Designing a minibinder against a cupin domain-containing protein

The target is a cupin domain-containing protein from an Actinomycetes bacterium.

Target sequence: MAPNGWFKENLANVQGFEHPTAGKAYMFGESRPYERYRDLGINIRVLEPGQPASPYHSEGVEEFFIVLGGECLAVVEDEEVPLRKWDFLHCPPRTAHVIVGAGDGPATVLMVSGRRSEDPPHYPVSEIAGRYGASVETPTDNPAEGFEQLGWERRLDPVPFPWPPE

Starting binder sequence: MKYVDLMENLSDEQYEELAKKMPKENFEYLSEKHGGDIKAAVKEYVDIFLGDYPVSKSLLKSPKAVFKNILFFILFGPFFNGFS

Modelled complex:
């Protein structure tokens, strides 16, 4: 690691994690001594058709998404929005959303968020997000309680990136 | 108030359980950094993920739920904190 903490890493060499409901997640720098502060969070998600990336939620920071491959949809403020390769979605702070894999194969999505929020997240109820298994039954601002309501397994399995870099 | 501040009242047994759920390489690195102090290693790991992330109001009213919530963040860190 460079003295000031800069690094380069190829996604093909990143150890990812897989959840049976939420698909795969890859984050750069996971194997490094961590920086205490970063202004941005960045991850790559790979979602099979029907897999929600998270519960439907809002945060006090902006987030944006770029579809790198395949098809997905977003439920944004109770509106279903189809997304395909190279689509960009921006969610201002306090915009409720979830990304769900769609189509006939995996979707690969770049996700970027601010990390300096004054507010806890909020997990509102959504009938539309509920169709994808991504809605709480009762609103909460506690992530652990929200995930518990959805009954998602408390398991992440290590997984390599699904395709070699080309 | 930070999530790590809520951890001050966790038992040694609870810290050891949290340490077992950390990725092994991260625990070994942080443990060595802190001279084998498990409590310090676990607290630094949680602080890396959460830092100043706002604590939910329901958790502030329910101190017995702190261990469960911290365990959640250790297990779900890749899918939760600061990245979506």
């Amino acid at each position: 690691m460079a003295p000031n903490g800069w690094f380069k890493e190829n996604l093909a060499n990143v150890q990812g994690f897989e959840h049976p409901t939420a698909g795969k997640a890859y984050m750069f720098g996971e194997s490094r001594p961590y920086e205490r502060y970063r202004d941005l969070g960045i991850n790559i998600r790979v979602l099979e058709p029907g897999q929600p990336a998270s519960p439907y939620h809002s945060e006090g920071v902006e987030e944006f998404f770029i579809v790198l491959g395949g098809e997905c949809l977003a439920v944004v403020e109770d509106e279903e929005v189809p997304l395909r390769k190279w689509d960009f979605l921006h969610c201002p702070p306090r915009t409720a959303h979830v990304i769900v894999g769609a189509g006939d194969g995996p979707a690969t999505v770049l996700m970027v968020s601010g990390r300096r929020s004054e507010d806890p997240p909020h997990y509102p109820v959504s009938e539309i997000a509920g169709r994808y298994g991504a809605s709480v039954e009762t609103p909460t601002d506690n992530p652990a309680e929200g995930f518990e309501q959805l009954g998602w397994e408390r398991r992440l399995d290590p997984v390599p990136f699904p395709w070699p870099p080309e | 108030m930070k999530y790590v501040d809520l951890m001050e009242n966790l038992s040694d047994e609870q810290y050891e359980e949290l340490a077992k759920k950390m990725p092994k390489e991260n625990f070994e690195y942080l443990s060595e950094k802190h001279g084998g102090d498990i409590k310090a290693a676990v607290k630094e790991y949680v602080d890396i993920f959460l830092g100043d992330y706002p604590v939910s109001k329901s958790l502030l009213k329910s101190p017995k739920a702190v261990f469960k919530n911290i365990l959640f963040f250790i297990l779900f860190g890749p899918f939760f904190n600061g990245f979506s």

None of these binders has been made or tested, so every structure and binding outcome is a computed prediction.

Round 1. What is the expected affinity change for p.Ser56Gln, p.Phe79Tyr and p.Ser84Tyr? Binder Ser56 hydrogen-bonds to target Asn142, and binder Phe79 nestles among target residues including Phe17, His19, Ala25 and Leu156. The binder's terminal Ser84 makes only glancing contact.

Result: A predicted decrease, so the starting design remains the incumbent, the best so far. The binder shifts, and its Tyr79 retains only target Phe17 and Leu156. The pocket may have no room for an added hydroxyl.

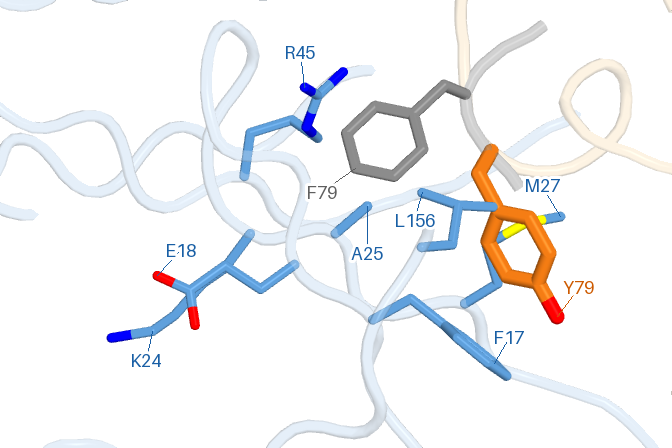
The p.Phe79Tyr site, with the old side chain gray, the new one orange, and target residues including Phe17, Ala25 and Leu156 blue. Only one of the repeated predictions is pictured each time, with dashes for its possible hydrogen bonds; the discussion ignores those that don't recur across predictions.

Round 2. Do p.Phe49Lys and p.Asn81Pro loosen the binder's hold? Its Phe49, in helix 4, grazes target Glu30 and Arg115, and its loop residue Asn81 brushes that same arginine.

Result: No, the predicted hold becomes firmer, and both replacements carry forward. In a shifted pose, binder Lys49 forms a salt bridge with target Glu30 and a backbone hydrogen bond to target Arg36. Binder Pro81 rests against target Pro55, His57 and Tyr123. Charge pairing and a stiffer loop could both contribute.

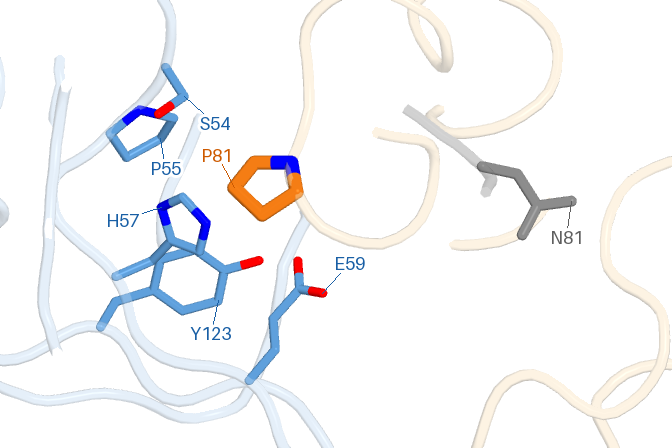
The p.Asn81Pro site near target Pro55, His57 and Tyr123, with the old binder overlaid on the new pose.

Round 3. What's the verdict on p.Asn26Arg, p.Asn69Leu and p.Phe73Tyr? Binder Asn26, in helix 3, touches target Pro33. In the binder's helix 5, Asn69 hydrogen-bonds to target Asn142 and the Ala144 backbone, while Phe73 leans on target Pro143.

Result: Unfavourable, with much weaker predicted binding. The pose moves, and binder Arg26 bonds to the target backbone at Gly29, Glu30 and Arg32. Binder Leu69 and Tyr73 both touch target Pro143, but leucine cannot supply asparagine's hydrogen bonds, and bonds to target Asp141 also vanish. Those losses probably outweigh the gains.

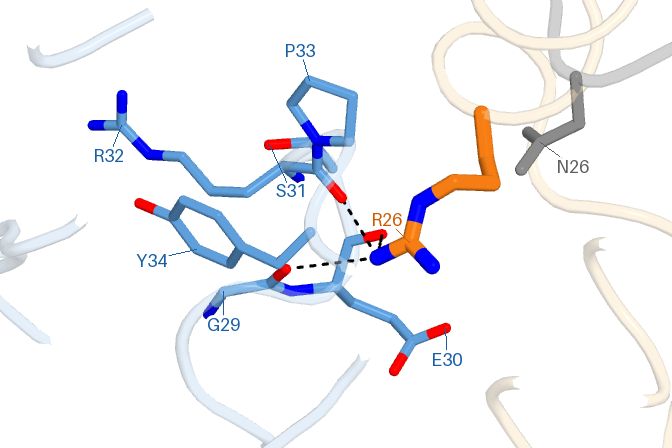
The p.Asn26Arg site with target Gly29 through Tyr34.

Round 4. How is affinity expected to change with p.Asn26Phe and p.Leu59Glu? Binder Asn26 lies against target Pro33, and the binder's loop residue Leu59 against target Asn142.

Result: A large predicted decrease. Binder Phe26 still meets the proline, but Glu59 scarcely reaches the target, and the binder's Ser56 and Ser58 lose their hydrogen bonds to target Asp141. A new negative charge may push this loop away from the aspartate.

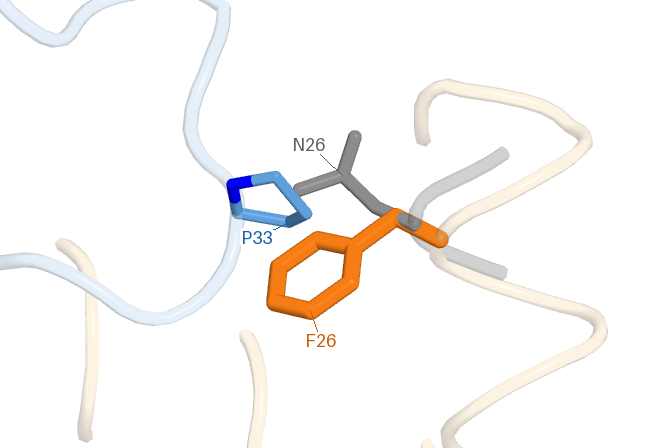
The p.Asn26Phe site beside target Pro33.

Round 5. Do p.Asn26Ala and p.Leu75Glu reduce the binder's hold? Its Asn26 contacts target Pro33, while its Leu75, in helix 5, skims target Leu156.

Result: No, the modelled hold is about the same, and the incumbent stays. Binder Ala26 keeps the proline contact, and binder Glu75 forms a salt bridge with target Arg154. Losses elsewhere, including hydrogen bonds from the binder's tail, may offset that pairing.

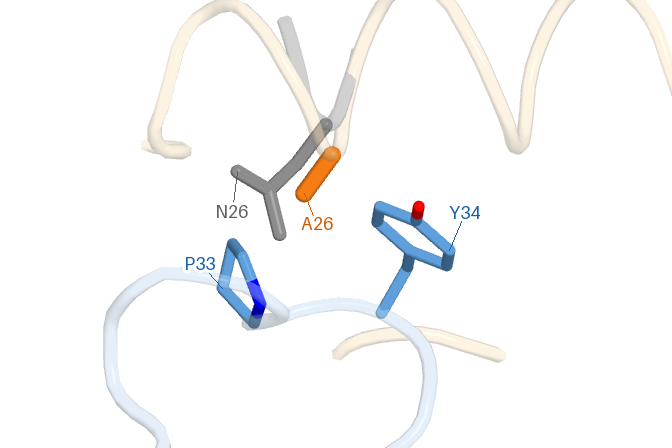
The p.Asn26Ala site beside target Pro33 and Tyr34.

Round 6. What's the verdict on p.Asn26Lys and p.Leu59Met? The outgoing binder residues touch target Pro33 and Asn142, respectively.

Result: Neutral. Predicted binding is essentially unchanged, and neither replacement is kept. Binder Lys26 makes only faint contact, while binder Met59 preserves the packing against target Asn142. Methionine, uncharged and greasy, seems a reasonable substitute for leucine here.

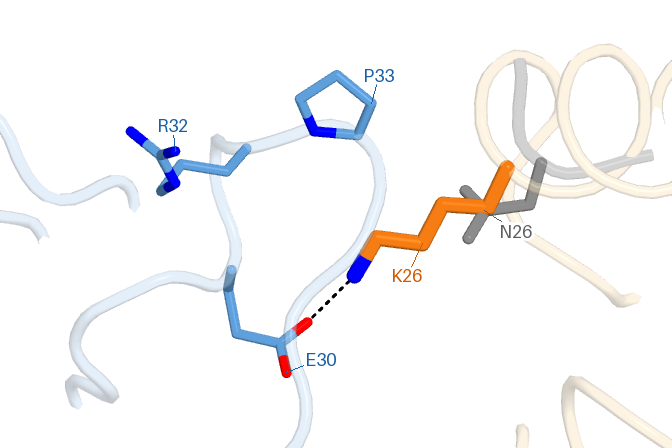
The p.Asn26Lys site with target Glu30, Arg32 and Pro33.

Round 7. What affinity change is expected from p.Ile48Leu, p.Asn69Asp and p.Phe73Leu? Binder Ile48, in helix 4, sits against target Pro33 and Tyr34. Binder Asn69 bonds to target Asn142 and Ala144, and binder Phe73 meets target Pro143.

Result: A large computed decrease. Binder Leu48 keeps only the tyrosine contact, while binder Leu73 stays on target Pro143. Binder Asp69 holds target Asn142 but loses Ala144. Aspartate lacks asparagine's hydrogen-bond donor and adds charge near an acidic target loop, which may explain part of the drop.

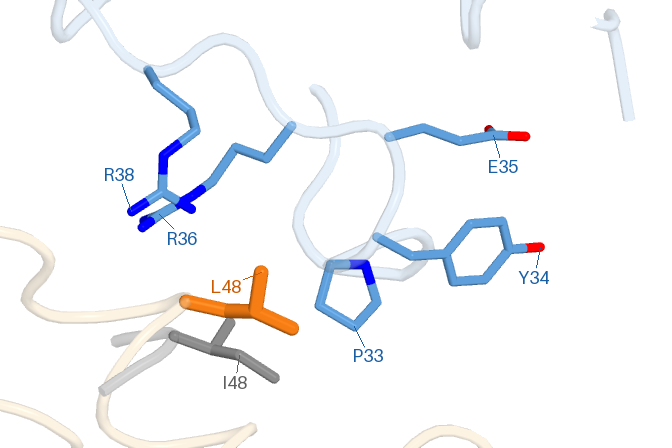
The p.Ile48Leu site with target Pro33, Tyr34 and Arg36.

Round 8. Do p.Asp52Ser, p.Tyr53Leu, p.Ser56Arg and p.Phe80Met weaken the hold? All lie in binder loops. Asp52 brushes target Arg115 through Ser117, Tyr53 rests on target Pro121, Ser56 bonds to the backbone of target Asp141, and Phe80 contacts target Pro143 and Phe147.

Result: Yes, the predicted hold is greatly reduced. Binder Ser52 and Leu53 merely graze target Arg115, and binder Arg56 switches to the backbone of target Asp119. Binder Met80 keeps the old partners, so disruption of the binder loop around positions 52 to 58 is the likelier cause.

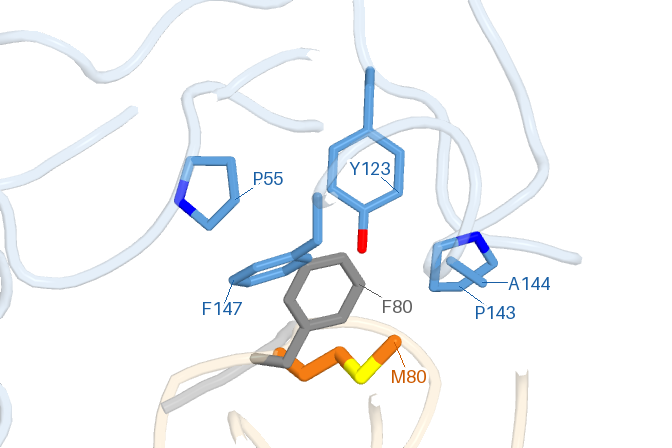
The p.Phe80Met site with target Tyr123, Pro143 and Phe147.

Round 9. What's the verdict on p.Ser56Asp, p.Leu59Asp and p.Phe72Asp? Binder Ser56 contacts target Pro120 and Asp141, binder Leu59 touches target Asn142, and binder Phe72, in helix 5, meets target Phe147.

Result: Strongly unfavourable for predicted binding. In the repositioned binder, Asp56 hydrogen-bonds to target Asn142, Asp59 has no lasting contact, and Asp72 pairs with target Arg154. That salt bridge probably cannot repay the lost aromatic packing and the extra negative charge near target Asp141.

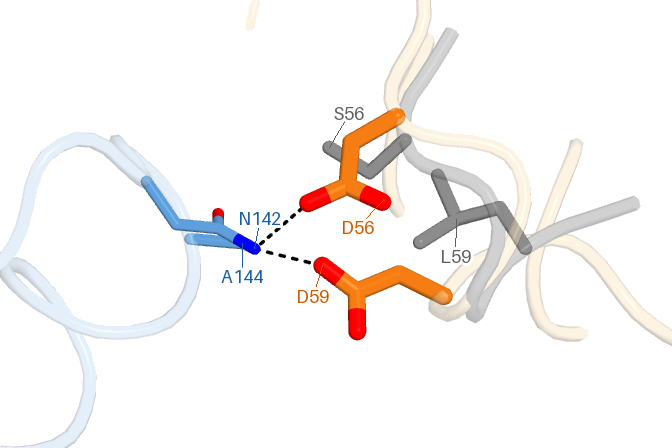
The p.Ser56Asp and p.Leu59Asp sites near target Asn142 and Ala144, with the old binder overlaid on the new pose.

Round 10. What is the expected affinity change for p.Glu44Asp, p.Ile48Glu and p.Phe79Ile? Binder Glu44, in helix 4, has no regular target partner. Binder Ile48 touches target Pro33 and Tyr34, and binder Phe79 fills the pocket around target Phe17 and Ala25.

Result: A predicted decrease. Binder Asp44 grazes target Tyr34, and binder Glu48 trades packing for a backbone bond to target Arg36. Binder Ile79 retains only target His19 and Leu156, suggesting that a shorter, branched side chain fills this pocket less well than a flat ring.

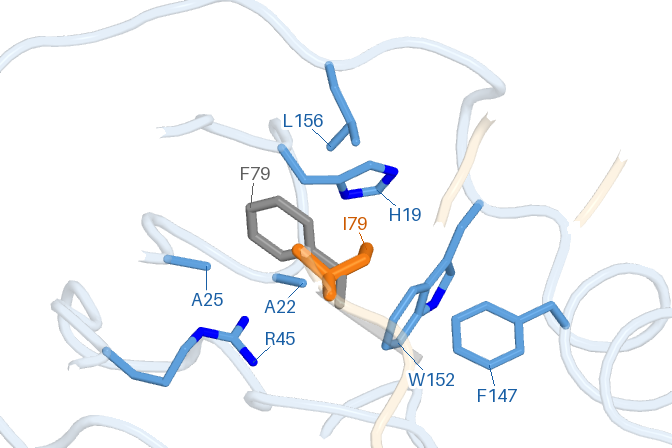
The p.Phe79Ile site with target His19, Ala25, Arg45 and Leu156.

Round 11. Do p.Leu75Glu, p.Phe76Met and p.Ser84Asn loosen the hold? Binder Leu75 skims target Leu156, and its neighbour Phe76 lies along target Arg154 through Leu156. Binder Ser84 hydrogen-bonds to target Glu63 and Ser113.

Result: No, the modelled hold tightens, and this becomes the incumbent. Binder Glu75 forms a salt bridge with target Arg154, while the flexible Met76 fits against target His19, Arg154 and Leu156. Binder Asn84 touches target Met27 and bonds through its backbone to target Arg115. The same salt bridge brings no net gain in round 5, so the accompanying replacements probably matter.

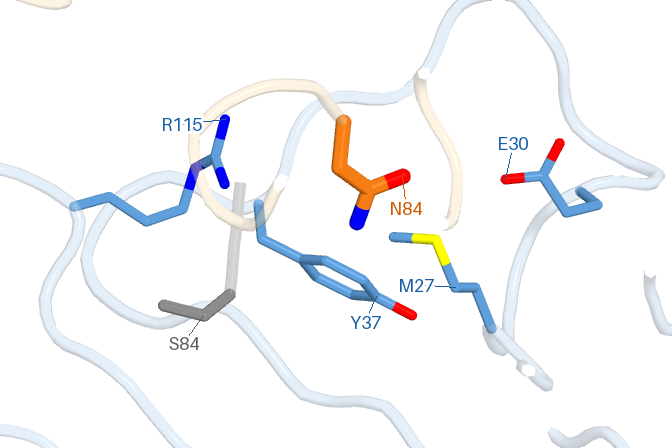
The p.Ser84Asn site near target Met27 and Arg115, with the old binder overlaid on the new pose.

Round 12. What's the verdict on p.Ser56Lys, p.Asn69Ile, p.Pro78Phe and p.Phe80Leu? Binder Ser56 and Asn69 hydrogen-bond to the target's Asp141 to Ala144 stretch. Binder Pro78, in helix 5, touches target Phe17, Met27 and Leu156, and binder Phe80 spans target Pro143 and Phe147.

Result: Unfavourable, with weaker predicted binding. Binder Phe78 additionally reaches target Ala25 and Glu30, but binder Leu80 loses target Pro143, and the binder's Lys56 and Ile69 hardly engage. The extra packing apparently cannot make up for the missing hydrogen bonds.

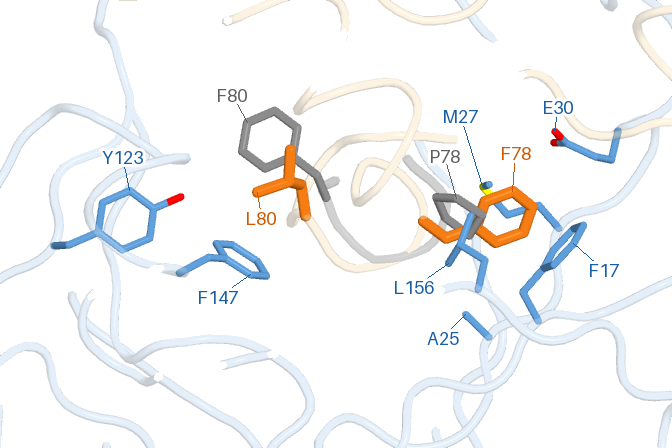
The p.Pro78Phe and p.Phe80Leu sites with target Phe17, Met27, Phe147 and Leu156.

Round 13. How is affinity expected to respond to p.Asp47Asn, p.Pro54Leu, p.Ala65Val and p.Asn84Ser? Binder Asp47 has no stable contact in the incumbent, and binder Ala65 grazes target Asn142. In the binder's loops, Pro54 lies on target Ser117, Asp119 and Pro120, and Asn84 engages target Met27 and Arg115.

Result: A computed decrease. Contacts change little at binder Asn47 and Val65. Binder Leu54 swaps target Ser117 for Glu118, and binder Ser84 makes only light contact. A looser tail or the loss of proline's rigidity could be responsible.

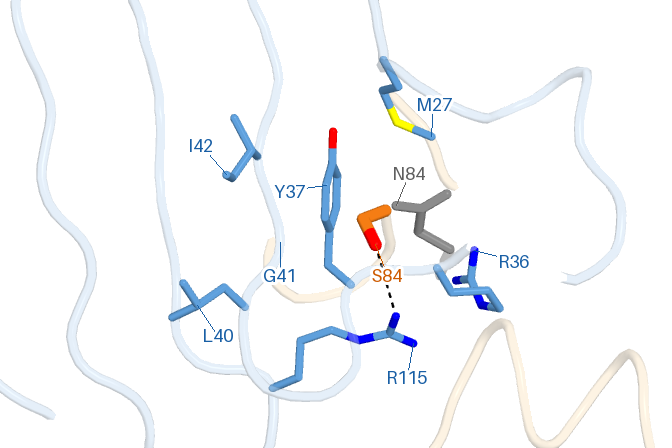
The p.Asn84Ser site with target Met27, Arg36 and Arg115.

Round 14. Do p.Tyr53Val, p.Val55Ile, p.Phe80Leu and p.Asn84Ser reduce the hold? Binder Tyr53 now hydrogen-bonds to target Glu59 and rests on target Pro121, while binder Val55 brushes target Pro120. Binder Phe80 meets target Pro143 and Phe147, and binder Asn84 meets target Met27 and Arg115.

Result: Yes, the predicted hold is reduced. On the binder, Val53 loses contact, Ile55 stays peripheral, Leu80 keeps only target Phe147, and the Ser84 backbone bonds to target Ser113 instead. Losing tyrosine's reach and hydroxyl is a plausible cost.

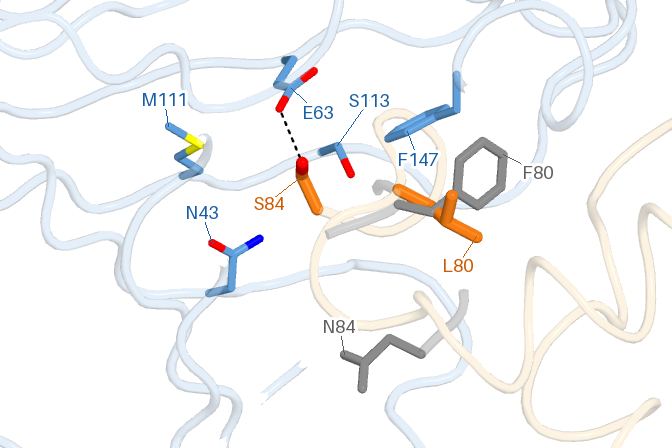
The p.Asn84Ser and p.Phe80Leu sites near target Glu63, Ser113 and Phe147, with the old binder overlaid on the new pose.

Round 15. What's the verdict on p.Ser11Thr, p.Leu60Lys, p.Phe80Val and p.Phe83Val? Among these binder loop residues, Ser11 and Leu60 have no consistent target contact, Phe80 touches target Pro143 and Phe147, and Phe83 skims target Met27.

Result: Favourable. Predicted binding improves, and all four replacements enter the incumbent. Binder Thr11 and Lys60 remain unengaged, while Val80 keeps its predecessor's partners with less bulk. Binder Val83 gains a backbone bond to target Arg115, and binder Lys49 recovers the salt bridge to target Glu30 that lapses in round 11. Smaller side chains may help the tail settle, though no single replacement can be credited.

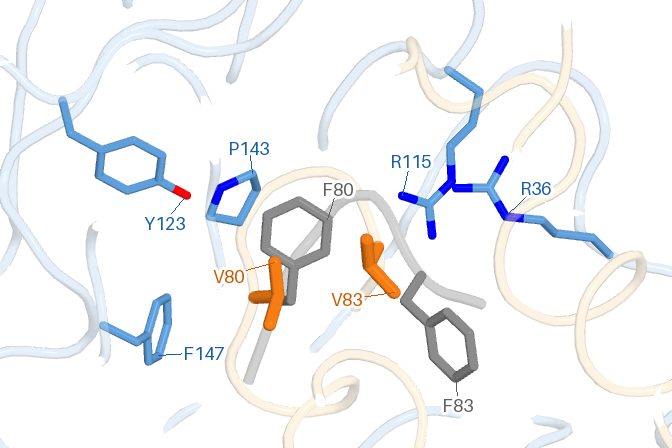
The p.Phe80Val and p.Phe83Val sites with target Arg115, Pro143 and Phe147.

Round 16. What is the expected affinity change for p.Asn26Glu, p.Phe73Tyr, p.Pro81Glu and p.Val83Ser? Binder Asn26 and Phe73 touch target Pro33 and Pro143, respectively. Binder Pro81 sits against target Ser54, His57 and Phe147, and binder Val83 bonds to target Arg115.

Result: A large predicted decrease. Binder Tyr73 keeps its contact, but binder Glu26 only grazes target Arg32, and the binder's Glu81 and Ser83 disengage. A more polar, flexible tail may favor solvent over the target.

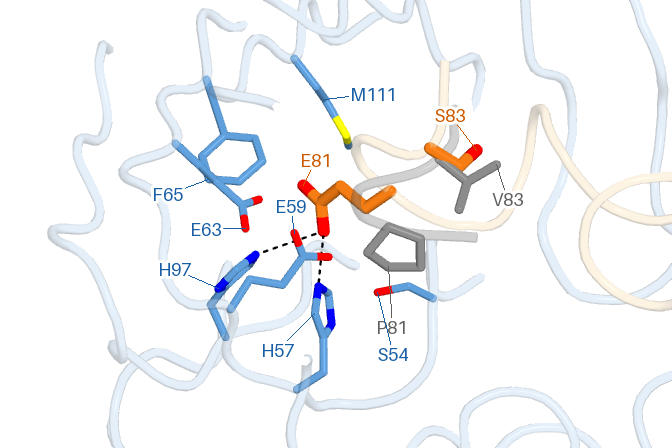
The p.Pro81Glu and p.Val83Ser sites with target Ser54, His57, Glu59 and Glu63.

The best design overall is the incumbent from round 15, predicted to bind far better than the start and with a confidently modelled interface. It carries p.Ser11Thr, p.Phe49Lys, p.Leu60Lys, p.Leu75Glu, p.Phe76Met, p.Phe80Val, p.Asn81Pro, p.Phe83Val and p.Ser84Asn.

Final binder sequence: MKYVDLMENLTDEQYEELAKKMPKENFEYLSEKHGGDIKAAVKEYVDIKLGDYPVSKSLKKSPKAVFKNILFFIEMGPFVPGVN

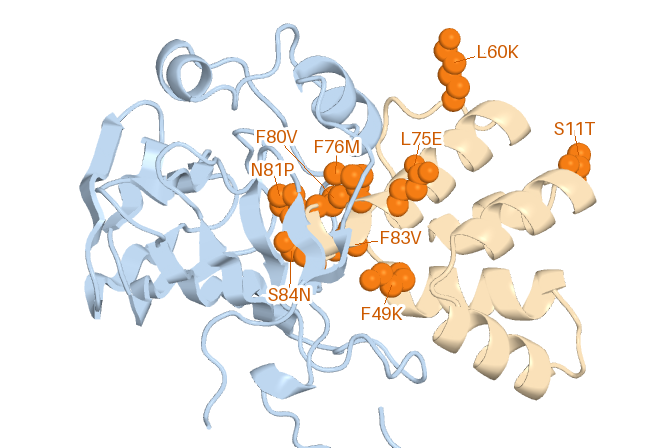
The whole final complex, with the target pale blue, the binder pale orange, and side chains that differ from the start as orange spheres.

What does this target want from a binder? Replacements always come in groups here, so preferences at single positions are inferences. The predictions favor a nonpolar core, with binder Phe79 in the pocket around target Phe17 and Ala25, flanked by binder Met76 and Pro78. Binder Phe72, Phe73 and Val80 cover the patch around target Pro143 and Phe147, and binder Tyr53 supplies a ring for target Pro121.

Around that core, they favor small, neutral hydrogen-bonding residues, namely binder Ser56, Ser58 and Asn69 facing target Asp141 and Asn142. Charges fit where they have partners, as binder Lys49 does with target Glu30 and binder Glu75 with target Arg154. The favored tail has a rigid Pro81, a compact Val83 and a terminal Asn84, with its backbone bonding to target Arg115.

The predictions argue against replacing binder Phe79, Tyr53 or Asn69, putting bulky or charged residues at binder position 56, and adding acids at binder positions 59 or 81. A new contact is no guarantee of better predicted binding when established ones are lost along the way.